Mutational analysis of a minibinder against a probable inosine/xanthosine triphosphatase

The target is a probable inosine/xanthosine triphosphatase from Aeropyrum pernix.

Target sequence: MAVTVAVGTSNPIKYRAVLRAFSRYYDVRVVMVSVDSGVGPQPSGVADVVGGALARAVRAVEKADSYFGVGVEAGPIEFPASGGYVETQVAAIVDRDCRATIGMSPSFEVDRRVLALMLDGVEMEKAVGVERHGGLGESVGFVGVATSGAVTRQDLTEHAVIMALIPRLMGYGSIATVEEIAAQAGASVECRSTRAI

Starting binder sequence: HLTEEEKEYQKQFKALKTIAKEARKEGKSNEEIAKEFQPFLLGQAHLTGNAEMAIGLLKKMQANLKEELDDDDVDYDELLEELKEQLAEVV

In silico complex, binder last:
Amino acid sequence: MAVTVAVGTSNPIKYRAVLRAFSRYYDVRVVMVSVDSGVGPQPSGVADVVGGALARAVRAVEKADSYFGVGVEAGPIEFPASGGYVETQVAAIVDRDCRATIGMSPSFEVDRRVLALMLDGVEMEKAVGVERHGGLGESVGFVGVATSGAVTRQDLTEHAVIMALIPRLMGYGSIATVEEIAAQAGASVECRSTRAI
Amino acid sequence: HLTEEEKEYQKQFKALKTIAKEARKEGKSNEEIAKEFQPFLLGQAHLTGNAEMAIGLLKKMQANLKEELDDDDVDYDELLEELKEQLAEVV
């Protein structure tokens, strides 16, 4: 009954978030696989953030021959109010049939000067000028500092993954393909079924 | 020059140290911290096919945690035997 979930990341904190999210609903074994997203390390805009998350998930499923692959990307995405962008994390969950579901974390506005730097590829914490400290760790992130610990970066990742699980937990009758979701986001991501031929 | 296996070992060791550090900041006990190594090591052993590396990494983390976590708080021999049993089922 255990399912294998491959997380397309080298970041153990994303591994922990995925393990926590999936373990609520599945008997799982989670593996961390290093993969290339096909976008820069600090993507921006819906196409790059969603496309990168999908690409990581696809490559994770392929590399691990797992039941699910998970990809997570963070960045500012278009939002047609409040200055045009919000910062979010996107999780993509891909299965062996190349069907994909998407979830997004709680999102927040970004100061216009910080946003301009992020759109040029600068990492958010550097753009804000908040230095990491050993006591706060990577799991807290800017959001953890800003909220005095009410919400951490790791919390956002876990929530995005849980949101991406909803269509599967509720048994939606139709789940889109990777290529359909990518095209809707303005990206191009290819996926081939990993079921034995 | 590091071999590819030595590079993989170092990556997994750093990941375990990060997992332990973050769990400590969450207020987890030394036993809870050590128990977080097993699911990670099982997953990576499944991916790599290298059960011996998983065992070695657990032993290495035992030594590190005794130095960092107030010595002798955890029975790592029991955890090692549990990992070996689970590895026999997976790898």
């Amino acid at each position: 009954m255990a399912v294998t979930v491959a997380v397309g990341t080298s970041n153990p904190i994303k591994y922990r978030a995925v393990l926590r999210a999936f373990s609520r609903y599945y008997d799982v074994r989670v593996v961390m696989v290093s993969v290339d997203s096909g976008v820069g390390p600090q993507p921006s805009g819906v196409a790059d953030v969603v496309g990168g998350a999908l690409a990581r998930a696809v490559r994770a499923v392929e590399k691990a021959d797992s039941y699910f692959g998970v990809g997570v990307e963070a960045g500012p995405i278009e939002f047609p109010a409040s200055g045009g962008y919000v910062e979010t994390q996107v999780a993509a969950i891909v299965d062996r049939d190349c069907r994909a579901t998407i979830g997004m974390s709680p999102s927040f506005e970004v100061d216009r000067r910080v946003l301009a730097l992020m759109l040029d590829g600068v990492e958010m914490e550097k753009a804000v000028g908040v230095e990491r400290h050993g006591g706060l760790g990577e799991s807290v992130g800017f959001v953890g500092v800003a909220t005095s610990g009410a919400v951490t970066r790791q919390d956002l990742t876990e929530h995005a993954v849980i949101m991406a699980l909803i269509p599967r937990l509720m048994g939606y009758g139709s789940i889109a393909t990777v290529e359909e979701i990518a095209a809707q986001a303005g990206a191009s991501v290819e996926c081939r079924s990993t079921r034995a031929i | 020059h590091l071999t590819e296996e030595e590079k993989e070992y170092q990556k997994q060791f750093k990941a375990l140290k990060t997992i332990a550090k973050e769990a400590r900041k969450e207020g987890k006990s030394n036993e809870e911290i050590a128990k977080e190594f097993q699911p990670f090591l099982l997953g990576q052993a499944h991916l790599t096919g290298n059960a011996e590396m998983a065992i070695g990494l657990l032993k290495k983390m035992q030594a590190n945690l005794k130095e960092e976590l107030d010595d002798d708080d955890v029975d790592y021999d029991e955890l090692l035997e549990e990992l070996k049993e689970q590895l026999a089922e997976v790898v």

All structures and binding outcomes described here are computational predictions, and none has been measured.

The first variant carries the binder mutations K11F and H46E, and its predicted binding worsens slightly. In helix 1, K11 has no stable partner, whereas F11 lies against target S10 and M32. In helix 2, H46 rests on target R29, and E46 converts that contact into a salt bridge. Both changes look chemically reasonable, but neighboring binder L47 leaves target V33 and A64 for T4 and S66, a shift that may offset them. The starting design remains the baseline, the best design so far, on which the next variant is built.

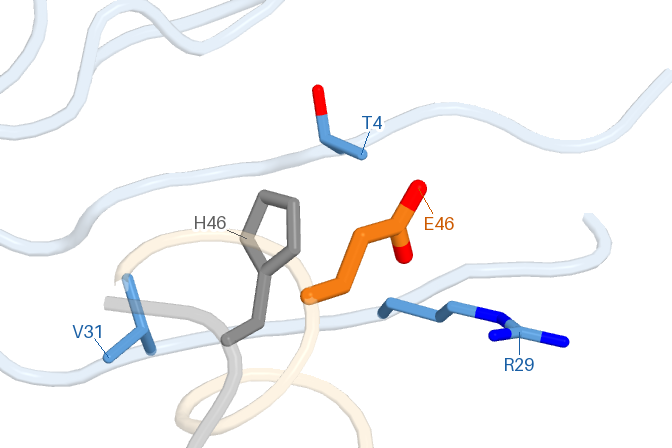
H46E with target T4, R29 and V31, showing the old side chain in gray, the new one in orange and target residues in blue. The close-ups each come from a single predicted structure, whose polar contacts are dashed; some don't hold up in repeat predictions, and the text doesn't count them.

The T18Q/F40V variant is predicted to bind far less tightly than the baseline. Originally, T18 in helix 1 sits against target P12 and I13, while F40 in helix 2 contacts target Y15 and M32 and makes a backbone hydrogen bond to Y15. The variant cannot be placed reliably on the target, so its contacts are unknown. Valine may be too small to replace the aromatic ring, although the glutamine could also be responsible. Neither mutation is kept.

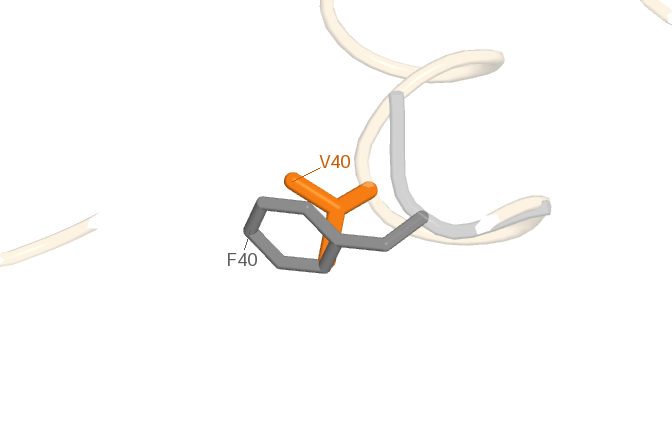
F40V, with the previous binder superimposed on the new pose and no target residue near enough to draw.

After E26M and G43F, the binder is expected to hold the target far more loosely than the baseline does. E26 in helix 1 forms salt bridges with target R16 and R20, which neutral methionine cannot make. G43 in helix 2 grazes the target strand at R29, V30 and V31, where there may be no room for a ring. No trustworthy arrangement of the complex emerges to check either explanation, and the baseline stands.

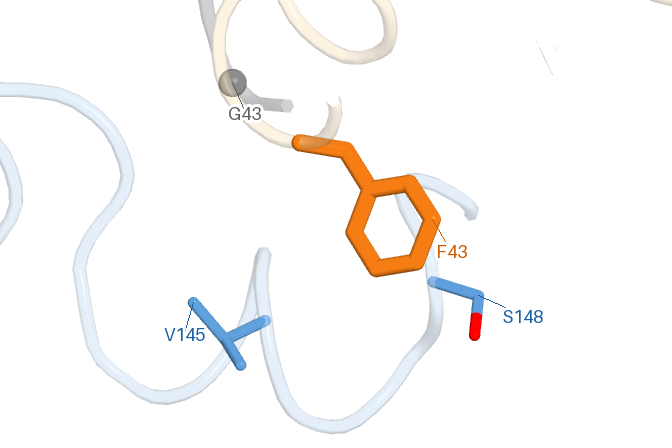
G43F with target V145 and S148, the previous binder overlaid on the new pose.

The combination of E26W and G43Y is strongly unfavorable for predicted binding. The binder's position is again uncertain. As in the preceding variant, the acid facing target R16 and R20 is removed, and an aromatic side chain replaces the glycine beside the target strand. The shared result suggests a need for charge at binder position 26, a small residue at 43, or both. These mutations are dropped.

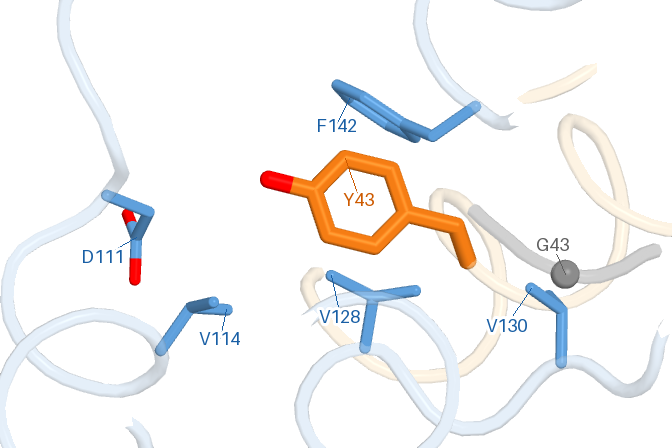
G43Y with target D111, V114, V128, V130 and F142, the previous binder overlaid on the new pose.

With A63E and D72S, computed binding improves. Binder position 63 lies in helix 3 and position 72 in a loop, and neither makes a persistent contact with the target before or after mutation. The contacts therefore do not explain the gain. Both mutations enter the baseline.

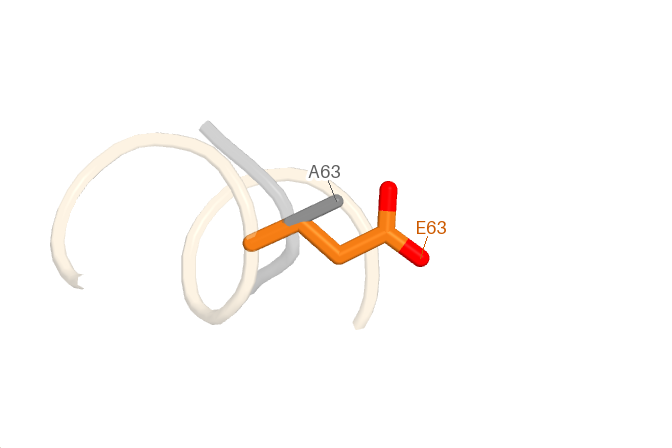
A63E, with no target residue near enough to draw.

The P39L/H46E/L47H variant is modelled as binding more tightly than the baseline. All the mutations lie in helix 2. P39 rests against target L19, whereas L39 only brushes target Y15, L19 and V30. E46 preserves the packing on target R29 and adds a salt bridge, and binder L42 now also meets that arginine. H47 retains the leucine's contacts with target V31, V33 and A64 and reaches K63 as well. A polar ring may suit this boundary between hydrophobic and charged surface, but the gain cannot be assigned to any one mutation. All are carried forward.

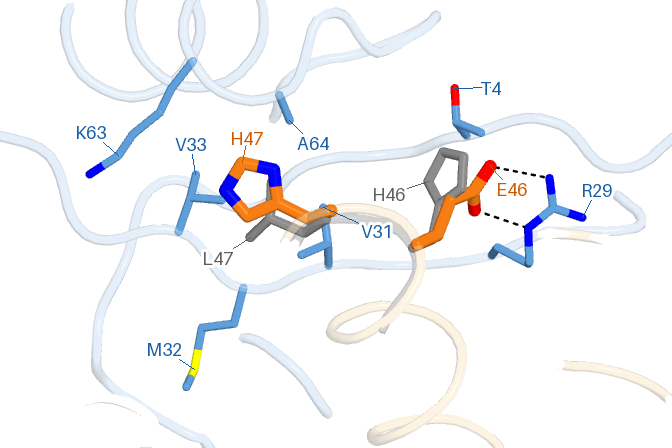
L47H and H46E with target T4, R29, V31, M32, V33, K63 and A64.

After A15Y and E26D, the binder's predicted hold on the target is far looser than the baseline's. In helix 1, A15 contacts target P12, and Y15 at the same binder position extends to target M32 too. Binder F40 loses its own contact with M32, suggesting that the tyrosine displaces it. D26 still pairs with target R16 and R20, but the shorter acid lacks the hydrogen bond to target Q154 that E26 makes in the baseline. New salt bridges from binder K21 and K25 to target E138 do not compensate, and binder E22 comes close to that same acid. The variant is set aside.

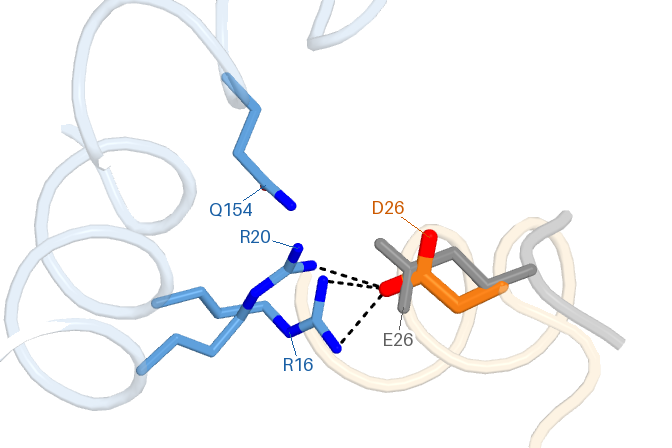
E26D with target R16, R20 and Q154.

Together, T18I, E22Q and H47F are unfavorable for computed binding. The contacts change little and offer no clear cause. Binder I18 stays on target P12 and I13. Q22, also in helix 1, keeps the glutamate's contact with target I13 and its hydrogen bond to S139, while adding packing against R16 and S139. F47 touches the same residues as H47. The loss may reflect a preference for a polar ring near target K63, but that mutation is not tested alone. The baseline is unchanged.

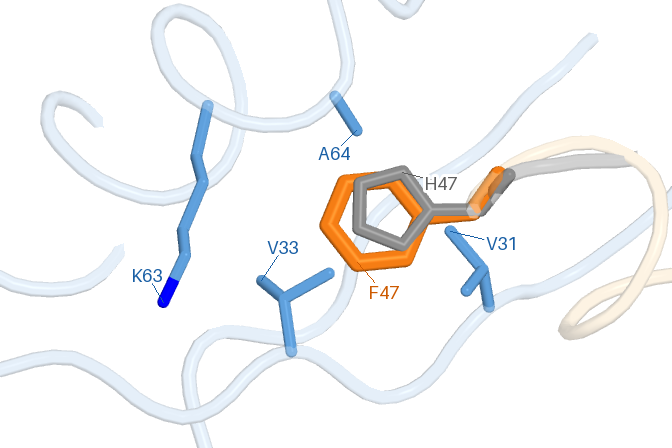
H47F with target V31, V33, K63 and A64.

For T18E combined with F40M, predicted binding worsens greatly. No dependable pose is obtained. Glutamate would bring a charge to the nonpolar target residues P12 and I13, and methionine, though hydrophobic, lacks the flat ring that F40 presents to target Y15 and M32. As with T18Q/F40V, at least one of these binder positions appears sensitive to substitution. Neither mutation is retained.

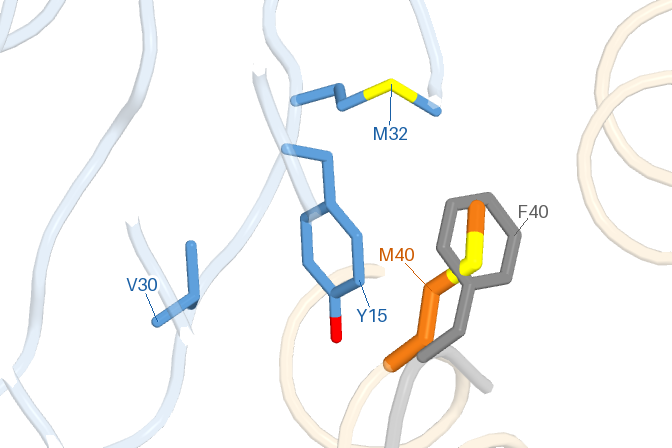
F40M with target Y15, V30 and M32.

The K11F/E22A variant is predicted to bind slightly more tightly than the baseline. K11 only skims target S34, whereas F11 settles against target S10 and M32, plausibly extending the hydrophobic interface. A22 gives up the glutamate's contact with target I13 and hydrogen bond to S139, and lies against R16 instead. Both mutations join the baseline. K11F and H46E, slightly unfavorable as a pair in the starting design, have now each appeared in an improved variant, so their value may depend on the accompanying residues.

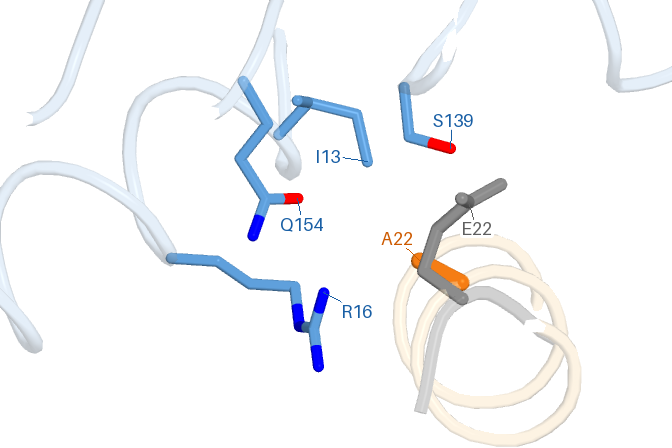
E22A with target I13, R16, S139 and Q154.

After T18I, A22E and K25A, the binder is expected to hold the target about as tightly as the baseline does. The restored E22 contacts target I13, R16 and the G137 to S139 segment, with hydrogen bonds to the backbone of E138 and S139 and to the serine side chain. A25, in helix 1, touches target L136, where the lysine had only grazed S139. Against these gains, binder I18 lacks the threonine's contact with target I13, and binder E26 loses its hydrogen bond to target Q154. The changes may cancel, and the baseline is kept.

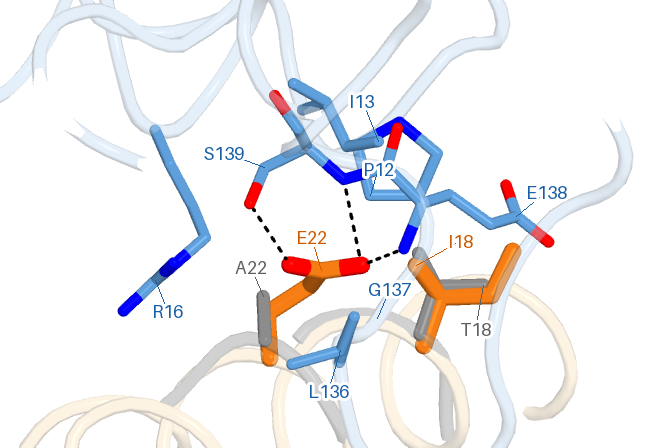
A22E and T18I with target P12, I13, R16, L136, G137, E138 and S139.

The pairing of A22E with K28L is slightly unfavorable for modelled binding. K28, in a binder loop, sits near the like charges of target R16 and R20, and leucine removes that apparent repulsion while making little contact itself. E22 trades the alanine's contact with target R16 for packing on I13, G137 and E138 and hydrogen bonds to E138 and S139, but it approaches the negative charge of E138. Binder T18, I19 and E26 also lose their respective contacts with target I13, R16 and Q154. The added hydrogen bonds may thus come at the expense of the fit of helix 1. The variant is not adopted.

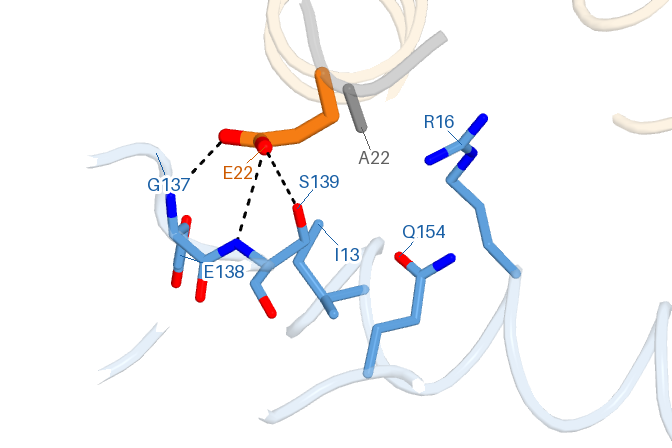
A22E with target I13, R16, G137, E138, S139 and Q154.

When F11E accompanies K28L, predicted binding worsens. E11 finds no lasting partner, so the packing of F11 against target S10 and M32 disappears. L28 again removes a positive charge near target R16 and R20 but scarcely reaches them. Binder K25 gains a hydrogen bond to the backbone of target L136, and binder Q44 gains packing on target M32, without making up the difference. Loss of the ring is a plausible cause, although K28L may contribute. Both mutations are discarded.

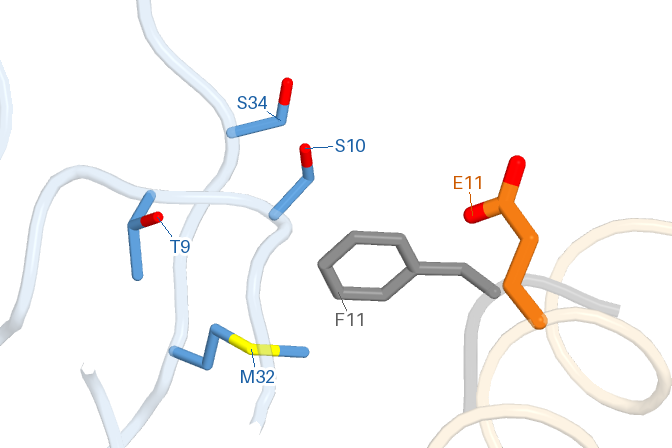
F11E with target T9, S10, M32 and S34.

The I19W/E36Q variant is computed to bind far less tightly than the baseline. I19 in helix 1 nestles among target P12, Y15 and R16, and E36 in helix 2 forms a salt bridge with the same R16. Tryptophan may be too bulky for this site, and glutamine cannot supply the charge. The variant's placement is too uncertain to distinguish these possibilities, and the baseline stays.

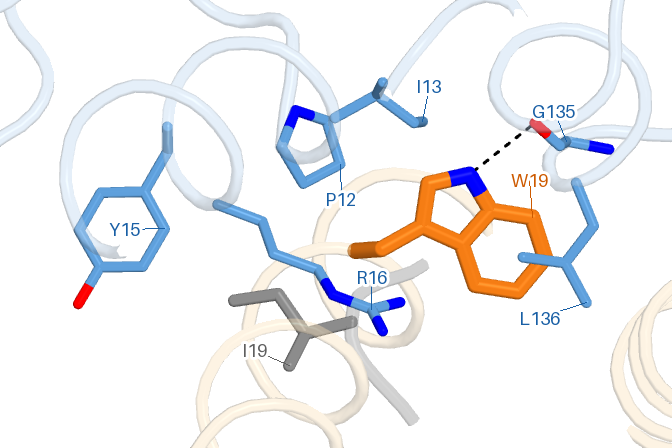
I19W with target P12, I13, Y15, R16, G135 and L136.

The best design overall carries K11F, E22A, P39L, H46E, L47H, A63E and D72S. It is predicted to bind far better than the starting design, and its interface is modelled with confidence.

Final binder sequence: HLTEEEKEYQFQFKALKTIAKAARKEGKSNEEIAKEFQLFLLGQAEHTGNAEMAIGLLKKMQENLKEELDDSDVDYDELLEELKEQLAEVV

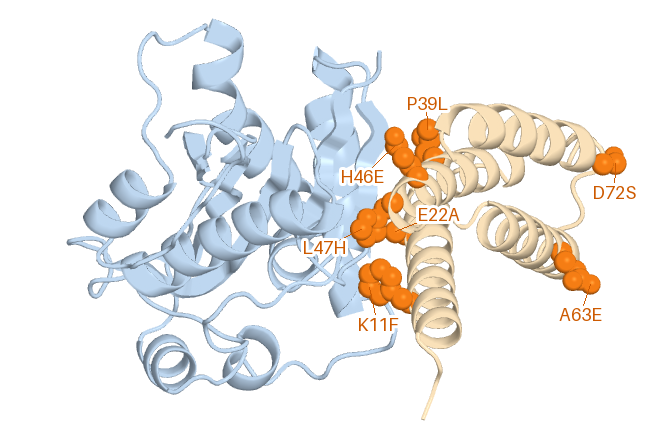
The whole final complex, with the target in pale blue, the binder in pale orange and side chains that differ from the start as orange spheres.

For this target, the predictions favor a binder whose first two helices combine closely fitted nonpolar side chains with acids facing the target's arginines. Small or branched residues at binder A15, T18 and I19 cover the target patch formed by P12, I13, Y15 and R16. Aromatic rings at binder F11 and F40 both meet target M32, and binder Q44 hydrogen bonds to its backbone. Binder H47 lies over target V31, V33, K63 and A64. Glutamates supply the complementary charge, with binder E26 facing target R16 and R20 and reaching Q154, E36 facing R16, and E46 facing R29. Alanine suffices at binder position 22, where variants restoring glutamate and its hydrogen bonds bring no predicted gain.

The predictions disfavor variants that put bulky aromatics at binder positions 15, 19 or 43, replace T18 and F40 together, shorten E26, neutralize E26 or E36, or exchange F11 for an acid. Removing the apparent repulsion at binder K28 shows no benefit in the combinations tried. Because every variant contains more than one mutation, these preferences are better supported as combinations than as effects of single residues.